# Side-chain replacements in a minibinder against a LAGLIDADG protein

The starting design is a 74-residue minibinder that lays two helices against its target, a bacterial protein containing a LAGLIDADG homing endonuclease domain.

Target sequence: MGIEIGSKIRNQVKVPDWIEDNLGYKKKCIRGLFDTDGCFYIDKHLIRGKVYRNAGMNFTNRSIPLLMFFKSVLTEIGFAPIQTSKYCVVLRKWSDIVRYFGEIGSSNSKHLNKFRAYATDRKGVREVK

Starting binder sequence: SKELEKLEKILIAFAKDFLAWTKKNKVNKNELGLVKGVLDIFEDLARKIKFSPSYQKFNKSFLKKLKKIIKRLQ

Here is the predicted structure of the unmutated complex.
């Protein structure tokens, strides 16, 4: 049994309490995981004759322990991640996505630029007169 | 102080366990993001806390090993 720091959150893990008790460090791990293997994407849907562009964030990783770590840390801090397949966890709620980029952040300019462009476009399209 | 020494001991034990874990599991691209996250944590701690000279020497070696893993997996 390997001690998997990202996947073995509590049991038999010699993971120091300083990580387990420090939300900032968990966020840095989540940030690294998403920056490397995550994707900010835009889905197009046709609903009652109108085209909608909806954002999503996924994290795809073949390591089940890392996938579960990503999901569990986000759940612990109040996000609503959904595991959509064996190797994929998704954030679909716009409020969660905004919170992710504000609270956890990203060092990947592609993610940031795509998010910011969509956020600006979403404001213009969804503004109510 | 005693609290600093305790923290240094905990961090060294974690770093050694993490490096052993990376070798035992033959980490690949799936773990690249986690390695980057751990690197970020240890760099951040070194910026915020004035650790002992012996810990600083250990940490420099540990960060170098993490950077090698990152380069290999990219």
């Amino acid at each position: 049994m390997g001690i998997e720091i990202g996947s073995k959150i509590r049991n038999q893990v010699k993971v120091p309490d300083w990580i387990e008790d420090n939300l900032g460090y968990k966020k840095k791990c989540i940030r690294g995981l998403f920056d490397t293997d995550g994707c900010f994407y835009i889905d197009k849907h046709l609903i009652r004759g109108k085209v909608y562009r909806n954002a999503g964030m996924n994290f795809t990783n073949r390591s089940i322990p890392l996938l579960m770590f990503f999901k569990s840390v986000l759940t612990e801090i109040g996000f609503a991640p959904i595991q959509t397949s064996k190797y994929c966890v998704v954030l679909r709620k716009w409020s969660d996505i905004v919170r992710y980029f504000g609270e956890i952040g990203s060092s990947n300019s592609k993610h940031l630029n795509k998010f910011r462009a969509y956020a600006t476009d979403r404001k213009g399209v969804r503004e109510v007169k | 102080s005693k609290e600093l020494e305790k923290l240094e001991k905990i961090l060294i034990a974690f770093a050694k366990d993490f490096l052993a874990w990376t070798k035992k599991n033959k980490v690949n691209k799936n773990e690249l993001g986690l390695v980057k996250g751990v690197l970020d944590i240890f760099e951040d701690l070194a910026r915020k806390i004035k650790f002992s000279p012996s810990y600083q020497k250990f940490n420099k070696s540990f960060l170098k090993k993490l950077k090698k893993i990152i380069k290999r997996l990219q």

On the binder's first helix, Leu11 and Phe14 rest on target Trp18, and Trp21 meets target Ile3. The second helix supplies most other contacts, running from target Asn61 past Cys29 to Tyr25, with a salt bridge between binder Asp40 and target Lys28. All structures and binding effects here are computational predictions rather than measurements.

## G33L

Gly33, on the binder's second helix, lightly touches target Cys29, Gly32, Leu33 and Thr36. With G33L, the binder is predicted to hold the target far less firmly. No reliable pose emerges, probably because the helices approach too closely to admit leucine.

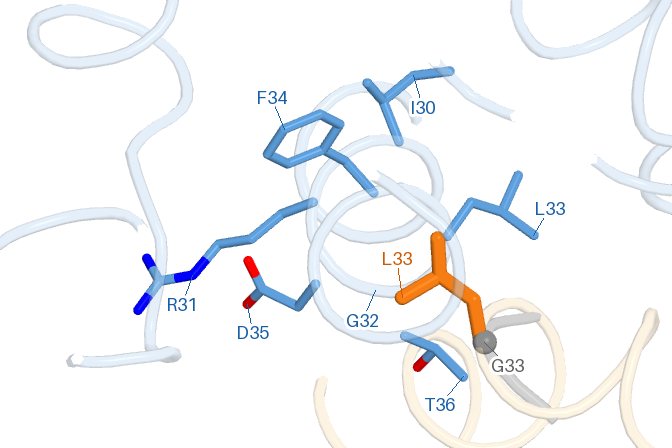
G33L overlaid on the earlier pose near target Gly32, Leu33 and Thr36, with the old residue gray, the new one orange and target residues blue. Each close-up shows one of several predicted models, with close polar atoms joined by dashes; only those that persist from model to model count as bonds in the text.

## K36E+I41F

Binder Lys36 grazes target Thr36, while binder Ile41 packs against target Trp18, Tyr25 and Lys28. When both replacements are applied, binding should weaken sharply. The candidate has no dependable pose, and either the charge reversal or the bulkier ring could be responsible.

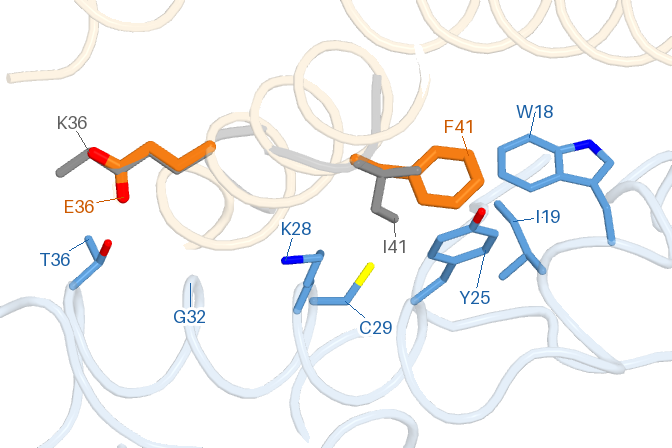
K36E+I41F overlaid on the earlier pose near target Trp18, Tyr25, Lys28 and Thr36.

## L34R

Binder Leu34, on the second helix, rests against target Cys29 and Leu66. L34R is predicted to impair binding severely. No convincing complex forms, plausibly because burying a charge among nonpolar side chains is costly.

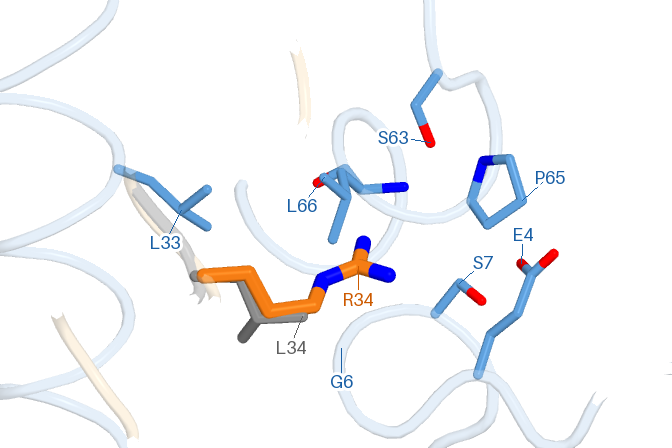
L34R overlaid on the earlier pose near target Leu33, Ser63 and Leu66.

## L34F

The same leucine, next to target Cys29 and Leu66, now becomes phenylalanine. When L34F is introduced, predicted binding improves greatly. The ring keeps both contacts and adds target Val13 and Val15, apparently filling a hydrophobic pocket more completely. This candidate becomes the current lead.

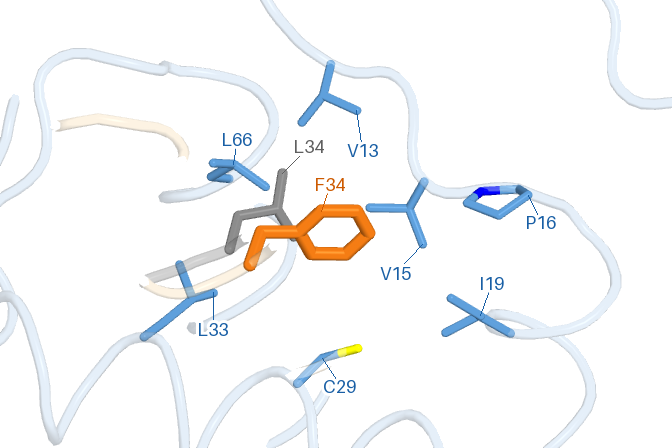
L34F among target Val13, Val15, Cys29 and Leu66.

## N30L+E31A

Early in the binder's second helix, Asn30 makes a backbone hydrogen bond to target Asn61, and Glu31 brushes target Ser63 and Leu66. With N30L+E31A, the current lead is expected to be outperformed by a wide margin, so both replacements are carried forward.

Leu30 retains the hydrogen bond and packs against target Arg62 and Ser63, while Ala31 just reaches target Leu66. The pose shifts: binder Asp17 now packs against and hydrogen-bonds to target Trp18, and binder Phe14 trades target Pro16 for Tyr25. Binder Leu11 leaves target Trp18, and binder Lys36 loses a hydrogen bond to target Thr36. Added packing and reseating may both help, but neither replacement can be credited alone.

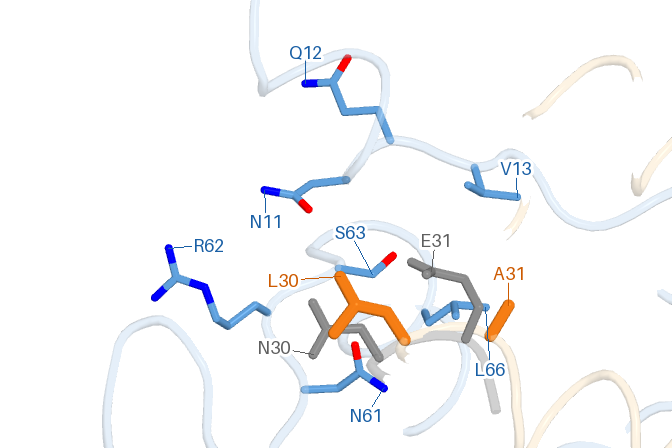
N30L+E31A beside target Asn61, Arg62, Ser63 and Leu66.

## L32V+L45F

Binder Leu32 lies against target Thr36, and binder Leu45 now only skims target Tyr25. With L32V+L45F, the modelled binder holds the target about as firmly. Val32 keeps its contact, Phe45 packs on target Tyr25, and binder Phe18 reaches target Pro16. The extra packing brings no evident benefit, and the current lead stays.

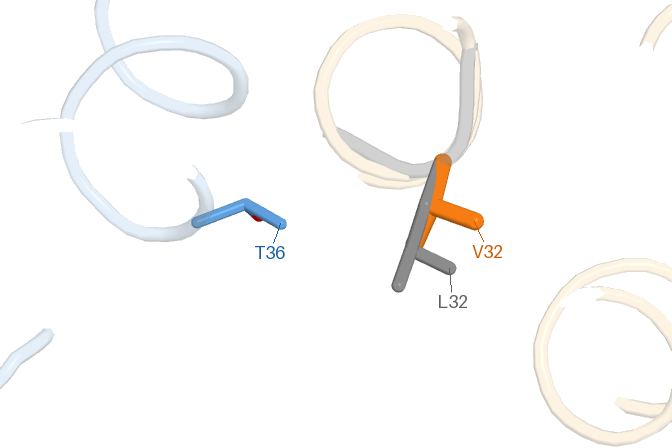
L32V beside target Thr36.

## F42M

Binder Phe42 packs against target Trp18. When F42M is applied, binding should weaken considerably. Methionine scarcely reaches the tryptophan, and the pose shifts. Binder Ile10 and Leu11 move onto target Trp18 as binder Asp17 loses it, suggesting that the ring at position 42 helps set how the helices sit.

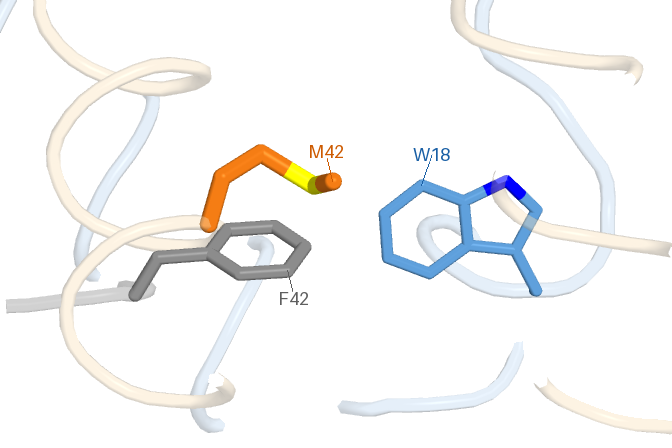
F42M beside target Trp18.

## L30Y

Binder Leu30 contacts target Asn61, Arg62 and Ser63. L30Y makes little difference to predicted binding, and the current lead stands. Tyrosine keeps the backbone bond to target Asn61 and the packing on Arg62, although binder Phe14 loses target Tyr25. A backbone bond needs no particular side chain, which may explain the tolerance.

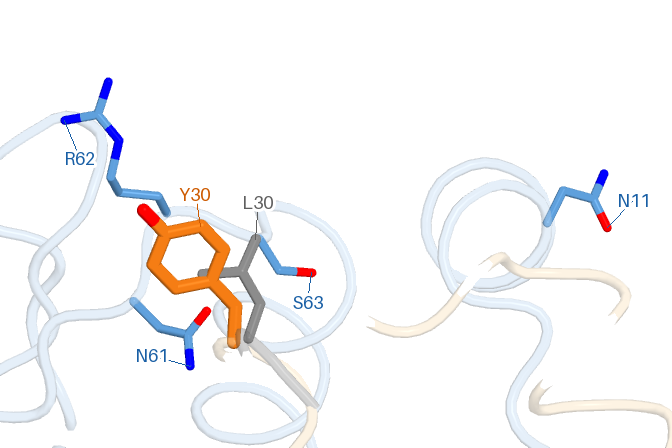
L30Y beside target Asn61, Arg62 and Ser63.

## F42Y

This replacement adds a hydroxyl to binder Phe42, which rests on target Trp18. When F42Y is introduced, computed binding holds roughly steady, and it is not adopted. Tyrosine touches Trp18 only lightly, and binder Phe14 leaves target Tyr25. Methionine's contact is similarly faint, so ring shape may matter more than direct packing.

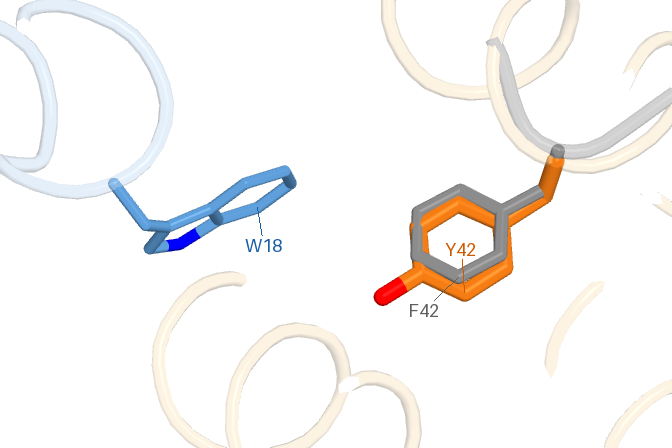
F42Y beside target Trp18.

## F14W+K36M

Binder Phe14 packs against target Trp18 and Tyr25, while binder Lys36 grazes target Thr36. With F14W+K36M, the current lead is expected to be roughly matched, and it is retained. Both new residues keep the old contacts, the likely reason little changes. Binder Leu30 gains packing on target Asn61, while binder Asp17 loses its packing on target Trp18.

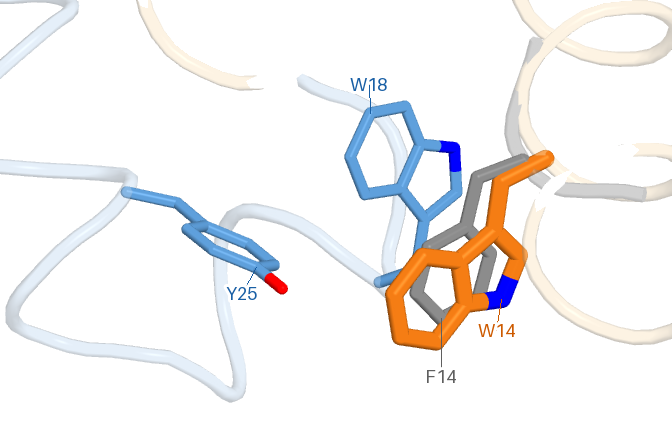
F14W beside target Trp18 and Tyr25.

## F34I+I41T

In the current lead, binder Phe34 sits among target Val15, Pro16, Ile19, Cys29, Leu33, Leu66 and Phe69, and binder Ile41 meets target Tyr25 and Lys28. With F34I+I41T, the binder is predicted to grip far less firmly. Ile34 misses target Pro16, Ile19 and Phe69, while Thr41 keeps its partners. Binder Asp17 and Trp21 lose hydrogen bonds to target Trp18 and Lys14. A less filled pocket and a more polar position 41 may both contribute.

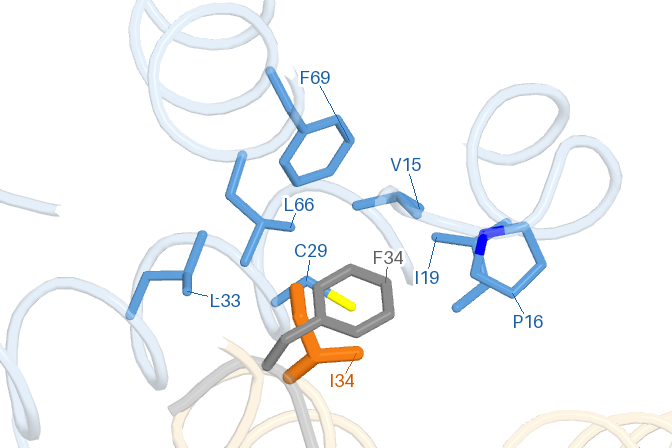
F34I among target Val15, Pro16, Ile19, Cys29 and Phe69.

## F14W+F34K

Binder Phe14 contacts target Trp18 and Tyr25, and binder Phe34 fills the pocket around target Cys29. When F14W+F34K is applied, binding should weaken drastically. No reliable pose is found. Since Trp14 is tolerated alongside Met36, lysine is the likelier cause, echoing arginine in this nonpolar site.

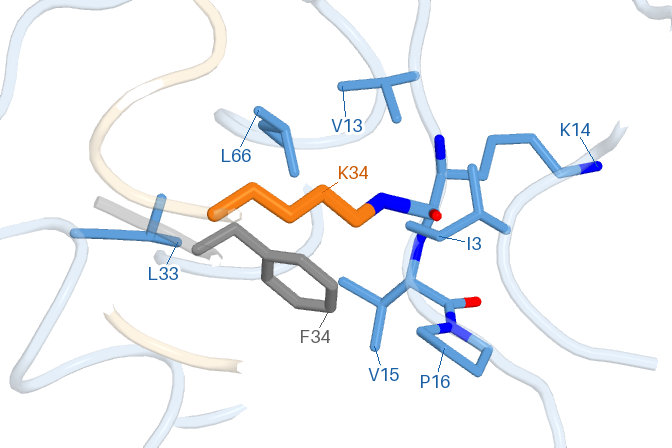
F34K overlaid on the earlier pose near target Val13, Val15, Leu33 and Leu66.

## I41W

Binder Ile41 lies against target Tyr25 and Lys28. I41W greatly impairs predicted binding. Tryptophan keeps both partners, but binder Asp44 loses its salt bridge to target Lys28, and binder Phe42 and Asp17 lose, respectively, packing and a hydrogen bond with target Trp18. The large ring probably displaces its neighbors.

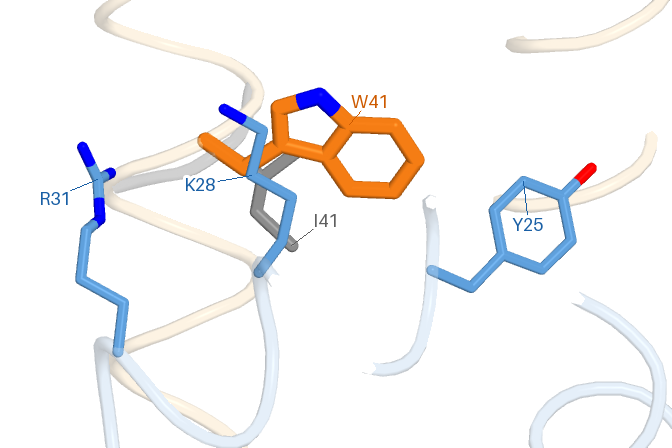
I41W near target Tyr25, Lys28 and Arg31, with the earlier binder overlaid on the new pose.

## A31E+F34L

Binder Ala31 brushes target Leu66, beside the pocket holding binder Phe34. When A31E+F34L restores both starting residues, modelled binding declines steeply. Glu31 grazes target Arg10 and Leu66, and Leu34 only skims the pocket. The pose shifts, separating binder Asp17 from target Trp18. Glutamate beside a nonpolar site and a smaller pocket residue may act together.

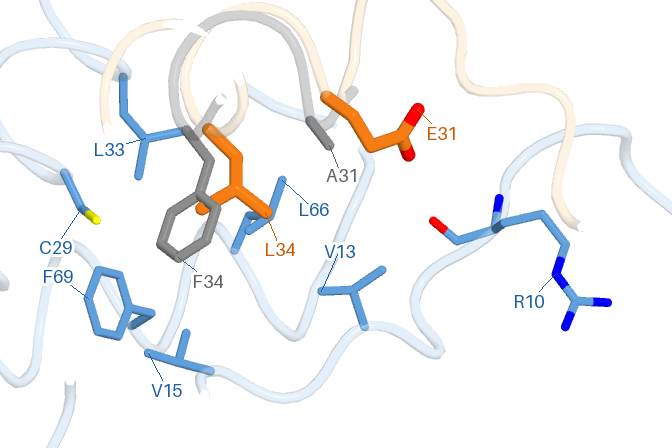
A31E+F34L near target Arg10, Val13, Cys29 and Leu66.

## F18Q+G37S

Binder Phe18, on the first helix, packs against target Trp18. Binder Gly37, on the second, lies close to target Lys28, Cys29 and Gly32. With F18Q+G37S, the current lead is expected to remain much the better binder. Gln18 makes no lasting contact, while Ser37 packs against target Cys29 and hydrogen-bonds to its backbone. The pose shifts, and binder Asp17 leaves target Trp18. Lost aromatic packing or crowding at position 37 could outweigh the new bond.

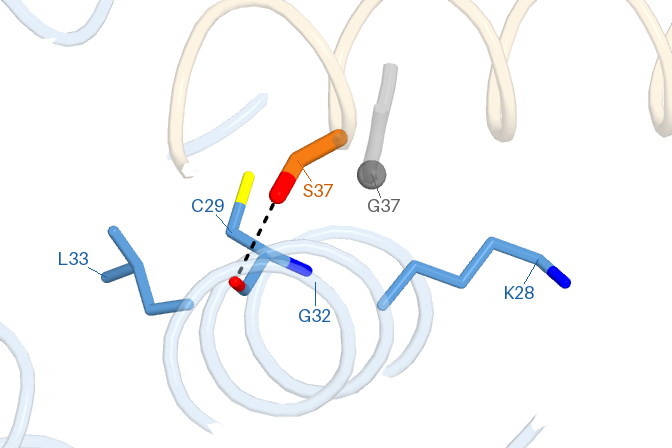
G37S beside target Lys28, Cys29, Gly32 and Leu33.

## L30N+I41D

Binder Leu30 meets the target loop from Asn61 to Ser63, and binder Ile41 meets target Tyr25 and Lys28. With L30N+I41D, the predicted hold is far weaker. No dependable pose emerges. Earlier designs dock with Asn30, so suspicion falls mainly on aspartate, which puts charge into a hydrophobic contact.

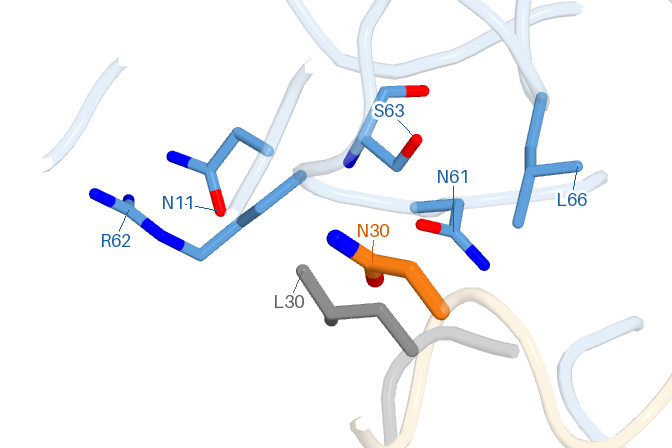
L30N overlaid on the earlier pose near target Asn61, Arg62 and Ser63.

## G33P

Binder Gly33 faces target Cys29, Gly32, Leu33 and Thr36 with only light contact. When G33P is applied, binding should weaken sharply. The model finds no credible complex. Like leucine, proline probably crowds this close approach, and it may also distort the helix.

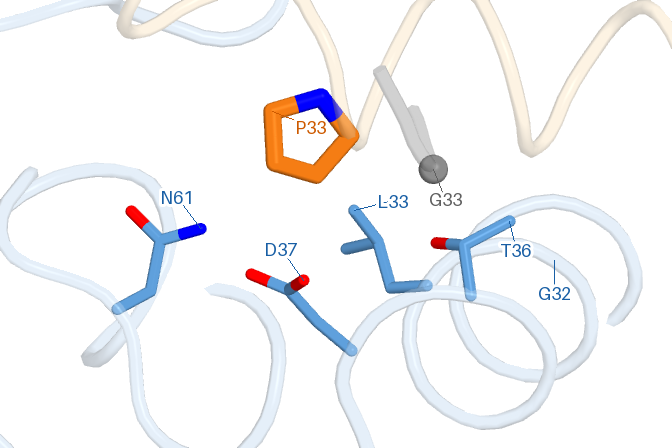
G33P overlaid on the earlier pose near target Gly32, Leu33 and Thr36.

## N28S+V38I

Binder Asn28, in a loop, has no consistent target partner, while binder Val38 grazes target Trp18, Ile19 and Cys29. N28S+V38I is predicted to impair binding substantially. Ser28 remains free, and Ile38 brushes target Ile19 and Cys29. The pose shifts, with binder Leu11 and Ile41 meeting target Trp18 as binder Asp17 leaves it. The replaced residues' own contacts do not explain so large an effect.

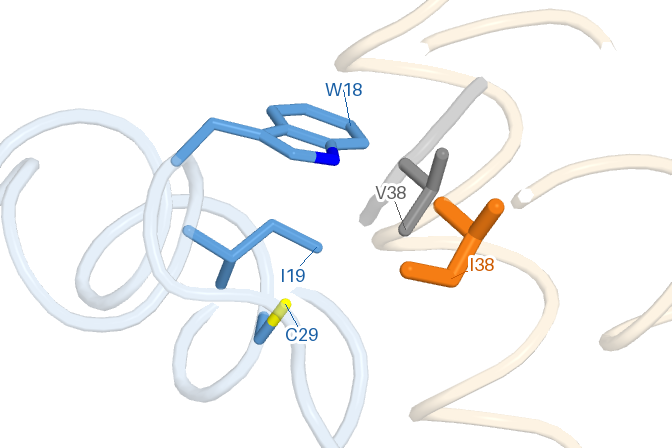
V38I near target Trp18, Ile19 and Cys29.

## I12K+F34L

Binder Ile12, on the first helix, makes no steady contact, while binder Phe34 occupies the hydrophobic pocket. When I12K+F34L is introduced, predicted binding stays about level, leaving the current lead in place. Lys12 remains free, and Leu34 packs against just target Val15 and Cys29. Binder Phe18 gains target Pro16, and binder Asn28 and Leu30 reach target Asn11, perhaps compensating. The contrast with A31E+F34L suggests that leucine's adequacy depends on its surroundings.

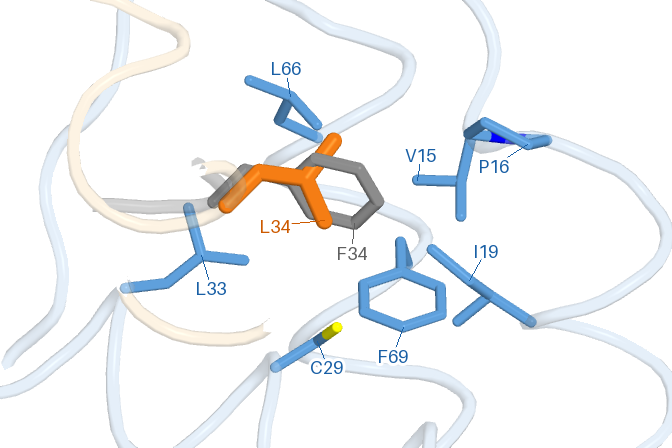
F34L among target Val15, Pro16, Ile19, Cys29 and Leu66.

## The resulting design

The best design overall carries N30L+E31A+L34F. It is predicted to bind far better than the starting design, with a confidently modelled interface.

Final binder sequence: SKELEKLEKILIAFAKDFLAWTKKNKVNKLALGFVKGVLDIFEDLARKIKFSPSYQKFNKSFLKKLKKIIKRLQ

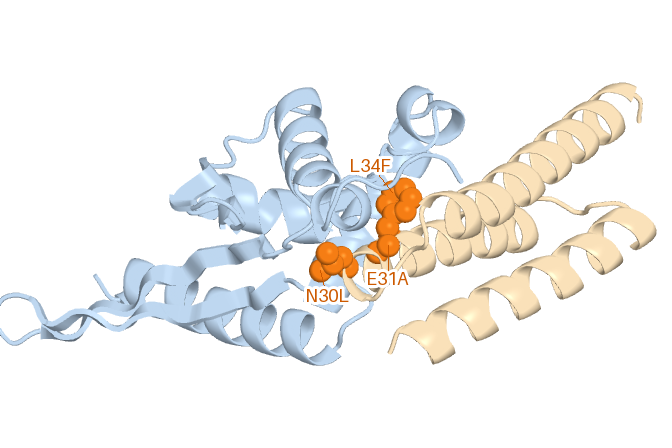
The final complex, with the target pale blue, the binder pale orange and side chains that differ from the start as orange spheres.

## What the predictions favor

The predictions favor a hydrophobic residue at binder position 34, in the pocket around target Val15, Cys29 and Leu66. Phenylalanine fills it best, leucine suffices in some contexts, and positive charge should be avoided. Nearby, they favor leucine or tyrosine at binder position 30, against the target's Asn61 loop, paired with alanine at 31.

Around target Trp18, the preferred binder has aromatic residues at 14 and 42, and probably at 18. The hydrogen bond from binder Asp17 to that tryptophan is lost in every weaker candidate that still docks. Binder Ile41 is best kept against target Tyr25 and Lys28, flanked by Asp40 and Asp44, which form salt bridges to that lysine. Candidates with aromatic, polar or charged replacements at 41 all fare worse, although only tryptophan is tested alone.

Where the helices come closest, the predictions favor glycine at binder position 33 and, less certainly, Gly37 and Val38, so added bulk there is best avoided.